The target is a penicillin-binding protein activator from Acinetobacter, possibly a single domain of it.

Target sequence: MINNKKVNYRQTVLGLGLMSMIFTTHADVLVILPETGPLARASSSIKLGISTAYQATGAKTVLKFVNTDQKSMNAILKQHVNKQTQMIIGPLARQDVEEVIKLAPKVPVLALNEVAIQHPHVLQFSLSKKR

Starting minibinder sequence: PTFEESAREAVSRYLAATKGSGLTAAERTMDARRILKRTAEEHGVAGTLYALKVIVKILFEVLETLEEEEEEAAAANN

Folding the sequences together gives this model.
Amino acid sequence: MINNKKVNYRQTVLGLGLMSMIFTTHADVLVILPETGPLARASSSIKLGISTAYQATGAKTVLKFVNTDQKSMNAILKQHVNKQTQMIIGPLARQDVEEVIKLAPKVPVLALNEVAIQHPHVLQFSLSKKR
Amino acid sequence: PTFEESAREAVSRYLAATKGSGLTAAERTMDARRILKRTAEEHGVAGTLYALKVIVKILFEVLETLEEEEEEAAAANN
């Protein structure tokens, strides 16, 4: 009856395994877009496109949408980026892209606008190529 | 070939070439993103919502592939 009485190596191993699975089984993608203002319409189209692409892949990742209108990029990254966050999509406004780059994010970022400053983790992809 | 076909092939080739290379999942995701942007530029679709949808779809597939590789590596070690 007393198989775990000496040293609980089995409990310790299970604990480590569970923590590892927790860290790796919740892959999050954070989408940061405005909901109001002059970019709201473009943002709505982008959100629909991302949701459609996500559904089409059958991905197991967790997709989180965060409104950029209410907080600085610093506040958004501090509140929403964690060890499960595998990628960030956005932001859309050029000023916000500059702010994210200056924050030197450790996760890959697909920024949805192009600015003059660069960071190796931030790939800039403009949706407005010409007028 | 279409943009999507070219993009998927280029990314698949990159992932196959880098499997077991010691590159991290984050590094491989960053490189896949660069390949996708370059391919969109080469096909003249950069800046379109179409290209963004294809890029996002392929990046989700990349993340899934990298998770499967981690699971395979974990199983092979134990």
């Amino acid at each position: 009856m007393i198989n775990n009485k000496k040293v609980n190596y089995r409990q310790t191993v299970l604990g480590l395994g569970l923590m590892s699975m927790i860290f790796t089984t919740h892959a999050d993608v954070l989408v940061i877009l405005p909901e109001t203002g002059p970019l709201a319409r473009a943002s709505s189209s982008i959100k629909l496109g991302i949701s459609t692409a996500y559904q089409a892949t059958g991905a197991k990742t967790v997709l989180k949408f965060v409104n950029t209108d209410q907080k600085s990029m610093n506040a958004i990254l501090k509140q929403h980026v964690n060890k499960q966050t595998q990628m960030i999509i956005g932001p859309l406004a050029r000023q916000d892209v500059e702010e994210v780059i200056k924050l030197a994010p450790k996760v890959p970022v697909l920024a949805l606008n192009e600015v003059a400053i660069q960071h190796p983790h931030v790939l800039q992809f403009s949706l407005s190529k010409k007028r | 070939p279409t943009f999507e076909e070219s993009a998927r092939e280029a990314v698949s080739r990159y992932l196959a070439a880098t499997k077991g290379s010691g590159l991290t999942a984050a590094e491989r995701t960053m490189d896949a993103r660069r390949i996708l942007k370059r391919t969109a530029e080469e096909h003249g679709v950069a800046g379109t919502l179409y290209a963004l949808k294809v890029i996002v779809k392929i990046l989700f597939e990349v993340l899934e592939t990298l998770e499967e590789e981690e699971e395979e590596a974990a199983a092979a070690n134990n």

All structures and binding effects described here are inferred by computation, not observed in experiments.

The first trial makes the substitution F60→N in the binder's third helix, and predicted binding suffers. An aromatic side chain becomes small and polar, but neither design can be placed reliably on the target, so contacts cannot explain the loss.

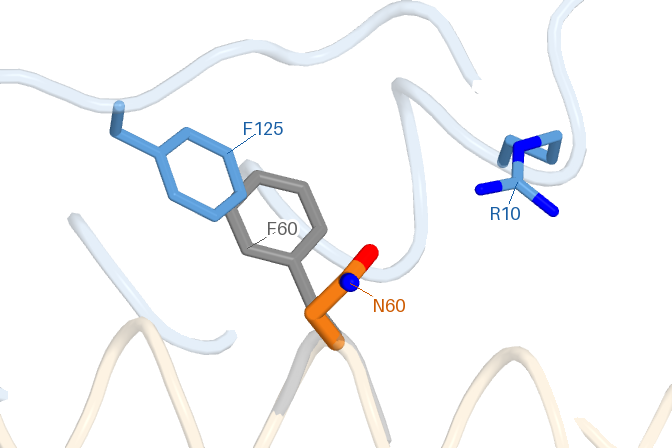
F60→N near target R10 and F125, with the old binder laid onto the new pose, the old side chain in gray, the new in orange and target residues in blue. Only one of the repeated predictions is pictured each time, with dashes for its possible hydrogen bonds; only those that persist from model to model count as bonds in the text.

In the R34→K variant, computed recognition of the target is about the same. This second-helix position keeps its positive charge, and the binding pose remains uncertain.

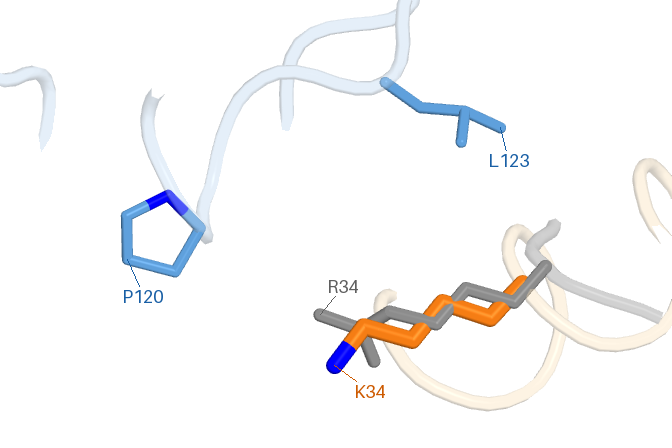
R34→K with target P120 and L123.

When introduced into this binder, F60→Q impairs predicted binding. This is another polar amide in place of the ring, again without a dependable pose to interpret. The starting sequence remains the best design so far.

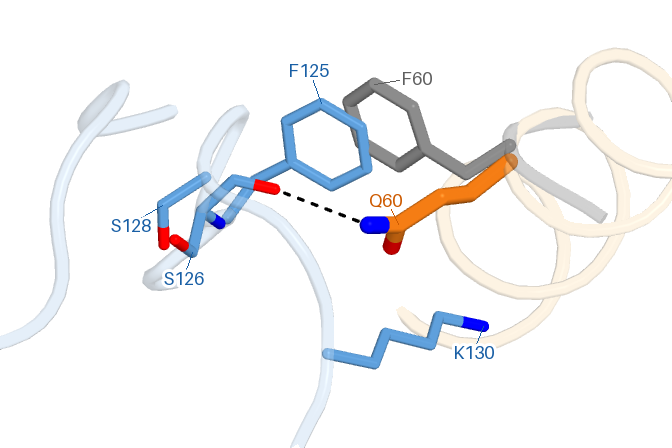
F60→Q with target F125, S126, S128 and K130, the old binder laid onto the new pose.

With A32→V/R33→H, predicted binding improves greatly. The binder now takes a definite pose, in which H33, on its second helix, lies against the target's strand residues M87, L110 and L123, while V32 makes no lasting contact. That greasy patch plausibly suits histidine better than charged arginine, although V32 could help indirectly and the two effects cannot be separated. Both are carried forward.

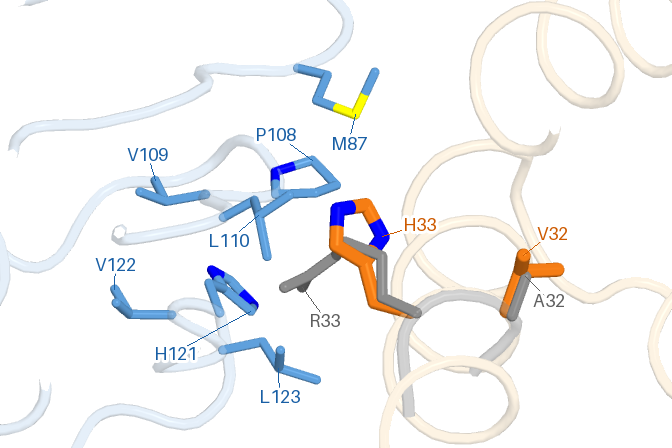
A32→V/R33→H with target M87, P108, V109, L110 and L123.

In the L52→F/L63→I variant, modelled recognition is much poorer. Both positions are on the third helix. F52 keeps leucine's contacts with target I46, L112, F125 and L127 and adds I50, while I63 adds target M87 to Q86. Elsewhere, however, binder K37 loses its salt bridge to target E114, and binder F60 leaves target A53 and T57. The new shapes may push the binder out of register, so that local gains cost more elsewhere.

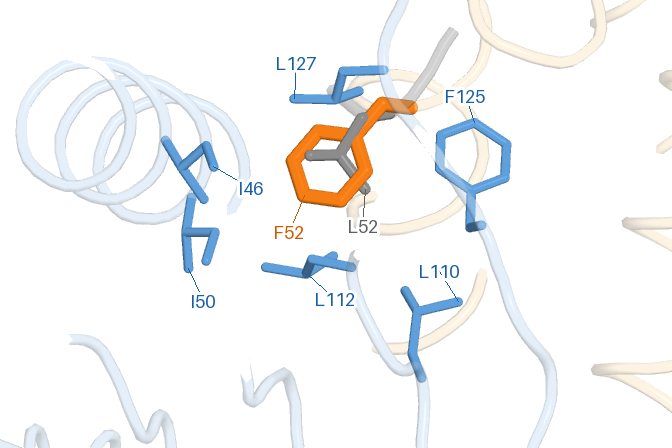
L52→F with target I46, I50, L112, F125 and L127.

On its own, K53→E improves predicted binding. Either side chain rests on G49 in the target's helix. Binder K57 gains contact with target A53, while binder E64 loses contact with target K60. These shifts do not clearly explain the gain, though glutamate might steady the third helix by pairing with K57 one turn away. E53 joins the best design so far.

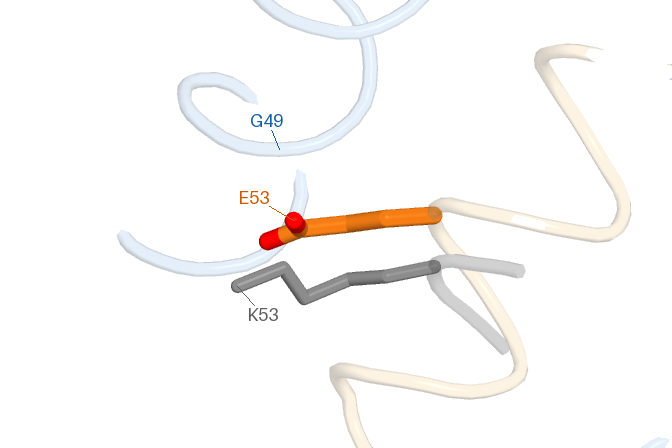
K53→E with target G49.

With K37→T, predicted binding suffers badly. From the second helix, lysine forms the salt bridge to target E114, lies along L123 and hydrogen-bonds to the backbone of Q124. Short, uncharged threonine only grazes target L123 and F125. Binder M30 and H33 lose contacts too, suggesting that lysine helps seat the whole helix.

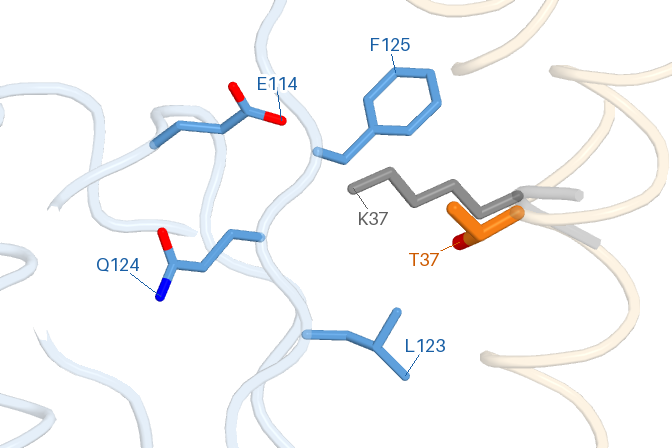
K37→T with target E114, L123, Q124 and F125.

In the F60→Q variant of the best design so far, computed recognition is far poorer. This time there is a pose to read: F60 nestles among target V29, I50, A53, Y54, T57 and L63, whereas glutamine retains only Y54. Binder K57 and E61 also slip off the target's helix. A new backbone hydrogen bond from binder G47 to target S128 evidently cannot make up for the lost hydrophobic packing.

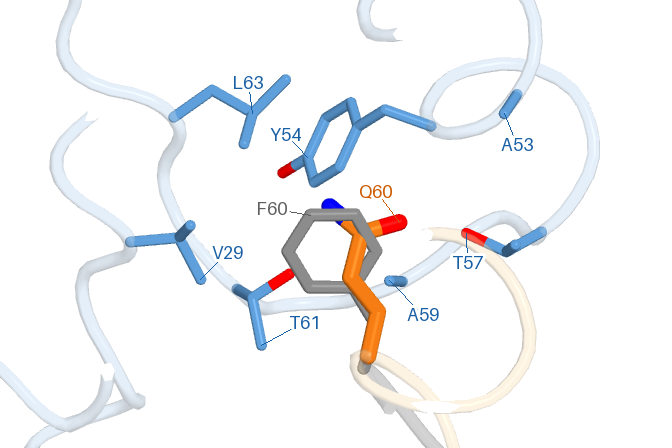
F60→Q with target V29, A53, Y54, T57 and L63.

When introduced into this binder, K37→R weakens predicted binding. Arginine preserves both the salt bridge to target E114 and the hydrogen bond to Q124, but no longer lies against L123, and binder H33 loses target M87. Keeping these polar links seems to limit the damage, yet lysine's slimmer shape apparently matters too.

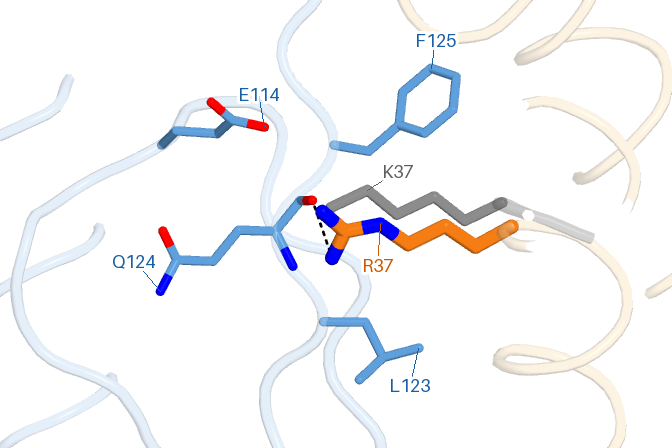
K37→R with target E114, L123, Q124 and F125.

For L52→A/E61→R, predicted binding falls sharply. Alanine merely brushes target L127, giving up leucine's contacts with I46, L112 and F125, while binder position 61 touches target T57 with either charge. The binder's K37 salt bridge also disappears. A cavity at position 52 is a likely cause, but the charge reversal may contribute.

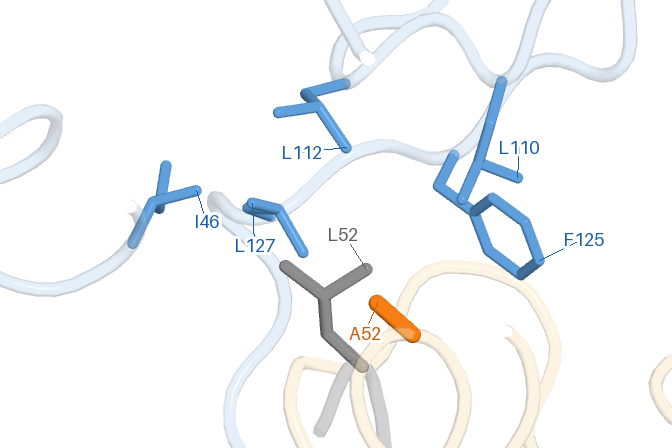
L52→A with target I46, L112, F125 and L127.

In the F60→A variant, modelled recognition is poorer. Like glutamine, alanine keeps only target Y54, and binder L52, V56 and E61 each lose a contact with the target's helix. The penalty is milder than with glutamine, perhaps because alanine leaves the hydrophobic site unfilled without also bringing a polar group into it.

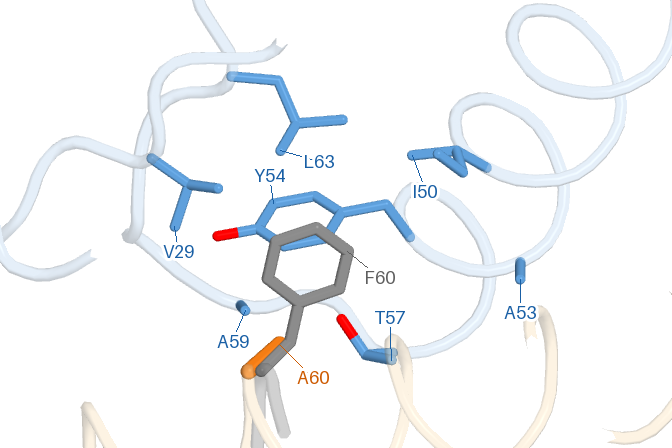
F60→A with target V29, I50, A53, Y54, T57 and L63.

Introduced together, I55→L/F60→Y severely impair predicted binding. Beforehand, binder I55 rests on target F125 and F60 fills its hydrophobic site; afterwards, no reliable pose remains. Tyrosine's hydroxyl may be hard to bury, or leucine's different branching may disturb the third helix. Even conservative-looking substitutions can be costly, though this pair does not reveal which is responsible.

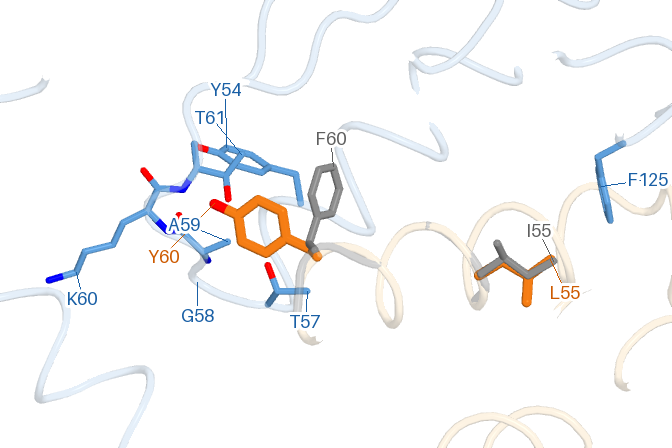
I55→L/F60→Y with target Y54, T57, T61 and F125, the variant laid onto the earlier design's pose.

With T29→V, predicted binding is essentially unaffected. The two similarly shaped side chains both touch P108 in a target loop, so threonine's hydroxyl seems dispensable. The backbone hydrogen bond between binder G47 and target S128 appears again without evident benefit, and T29 stays.

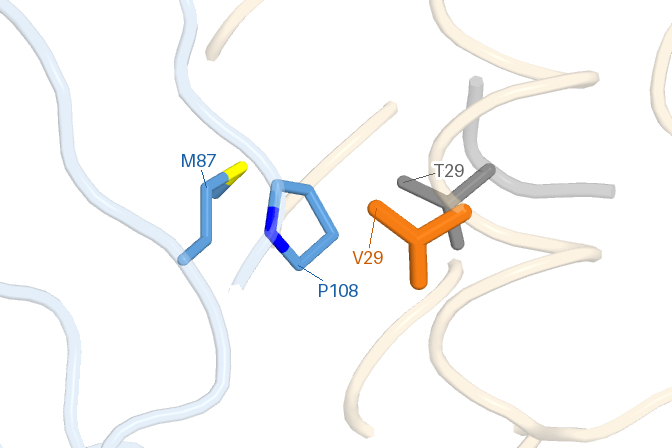
T29→V with target M87 and P108.

In the F60→Q/E68→N variant, computed recognition is much poorer. Q60 again holds only target Y54. Binder E68 has no stable contact, and asparagine there just skims target K60. Since F60→Q alone causes a large drop, it is probably enough to account for this one.

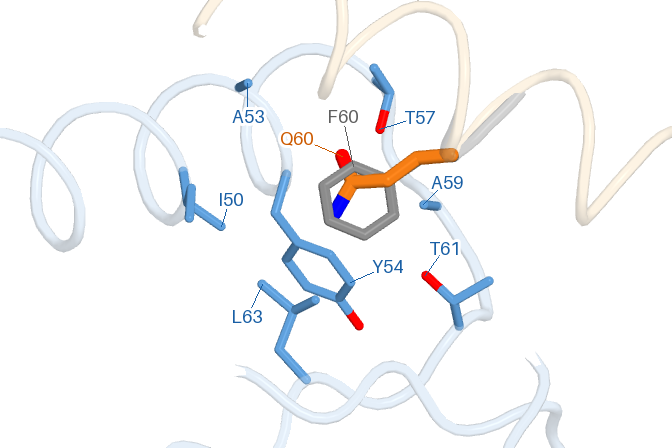
F60→Q with target I50, A53, Y54, T57 and L63.

When introduced into this binder, M30→K/E72→Q strongly impair predicted binding. On the second helix, methionine spans target P108, H121 and L123, whereas lysine keeps only H121. Binder position 72 makes no persistent contact in either form. Placing a charge on a largely nonpolar surface is the likelier explanation, although M30→K is not tested alone.

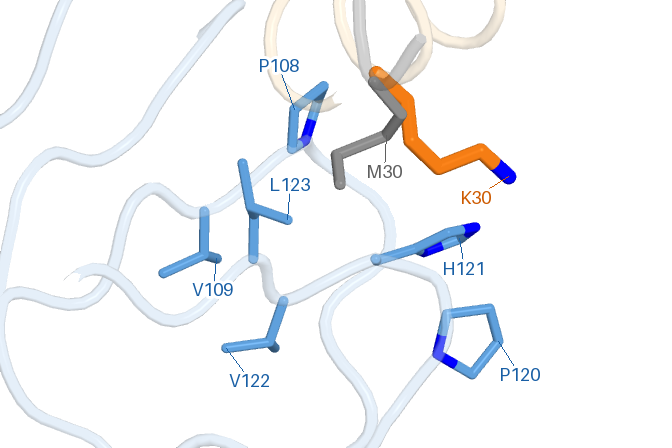
M30→K with target P108, H121 and L123.

With V56→D, predicted binding suffers heavily. Valine, in the middle of the third helix, tucks against target I50, A53 and I89, and with aspartate the pose can no longer be determined. These side chains offer a carboxylate no partner, so burying it would probably be very costly.

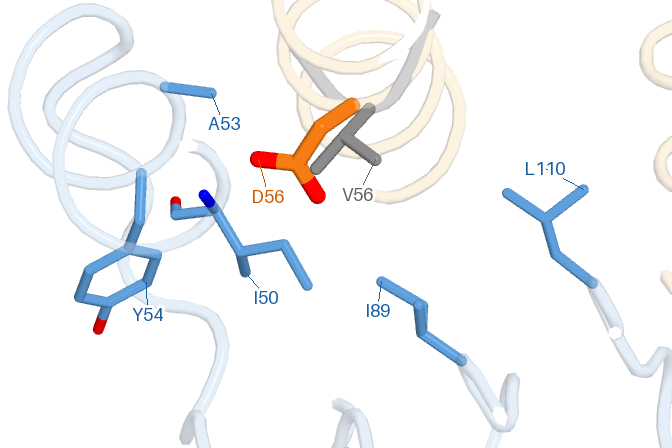
V56→D with target I50, A53 and I89, the variant laid onto the earlier design's pose.

In the K37→W variant, modelled recognition is far poorer. Tryptophan leans on target L123 and F125 but forms neither the salt bridge to E114 nor the hydrogen bond to Q124, and a new contact between binder E67 and target H26 does not compensate. Taken with threonine and arginine, this suggests that the position needs both polar links and a close fit against L123.

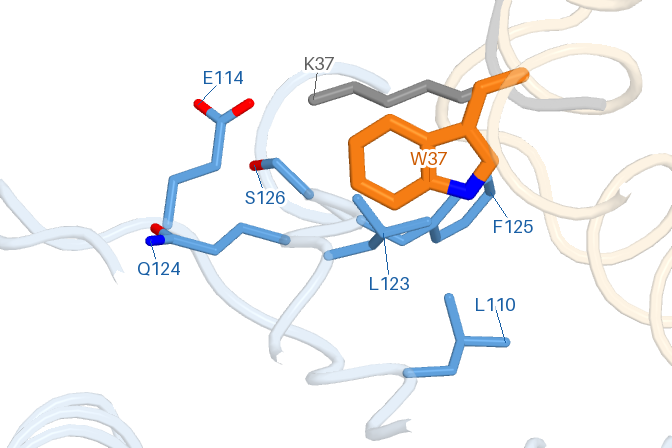
K37→W with target E114, L123, Q124 and F125.

As a single substitution, H33→M greatly improves predicted binding. Methionine keeps histidine's contacts with target M87, L110 and L123 and extends to P108 and V109, while binder M30 gains target V122. A flexible, nonpolar chain probably moulds to this hydrophobic surface better than a rigid, polar ring. M33 is kept.

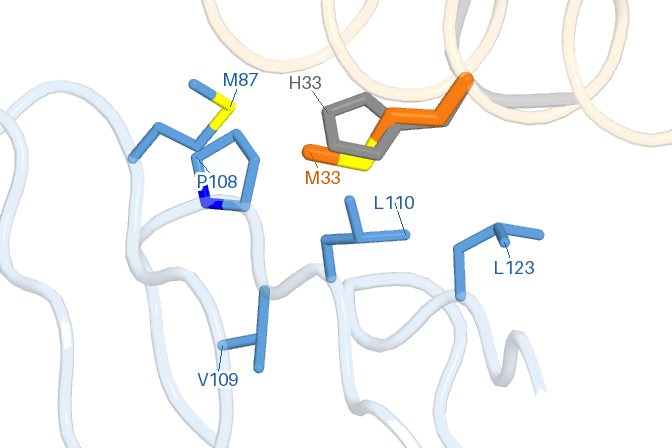
H33→M with target M87, P108, V109, L110 and L123.

The best design overall carries A32→V/R33→M/K53→E relative to the start. It has a confidently modelled interface and is predicted to bind far better than the starting sequence.

Final sequence: PTFEESAREAVSRYLAATKGSGLTAAERTMDVMRILKRTAEEHGVAGTLYALEVIVKILFEVLETLEEEEEEAAAANN

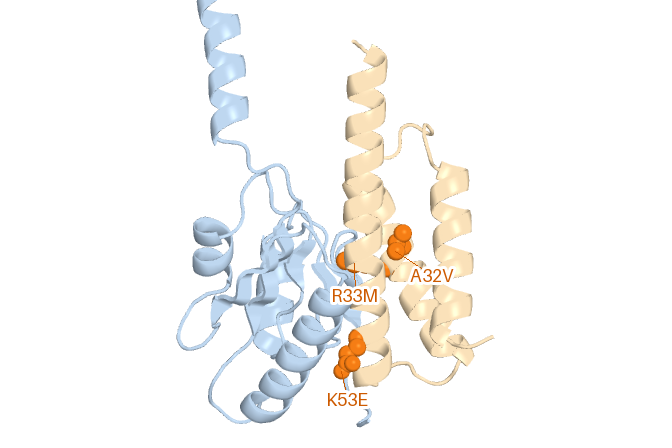
The whole final complex, with the target in pale blue, the binder in pale orange and the side chains that differ from the start as orange spheres.

For this target, the predictions favor two helices presenting closely fitted hydrophobic side chains, supported by a well-placed positive charge. On the binder's second helix, they favor methionine at 33 over target M87, P108, V109, L110 and L123, probably methionine at 30 beside it, and lysine at 37 to reach target E114 and the Q124 backbone while lying along L123. Position 29 accepts threonine or valine.

On the third helix, they favor phenylalanine at 60 among target V29, A53, Y54, T57 and L63, and nonpolar valine at 56 against target I50, A53 and I89. Glutamate is preferred to lysine at 53. Leucine at 52, against target I46, L112, F125 and L127, and isoleucine at 55, against F125, look worth keeping, though both are changed only in paired substitutions.

The predictions argue against charged or polar groups in the hydrophobic sites, against shrinking F60, and against replacing K37, even with arginine. They also disfavor gaining a local contact at the cost of established ones elsewhere on the interface.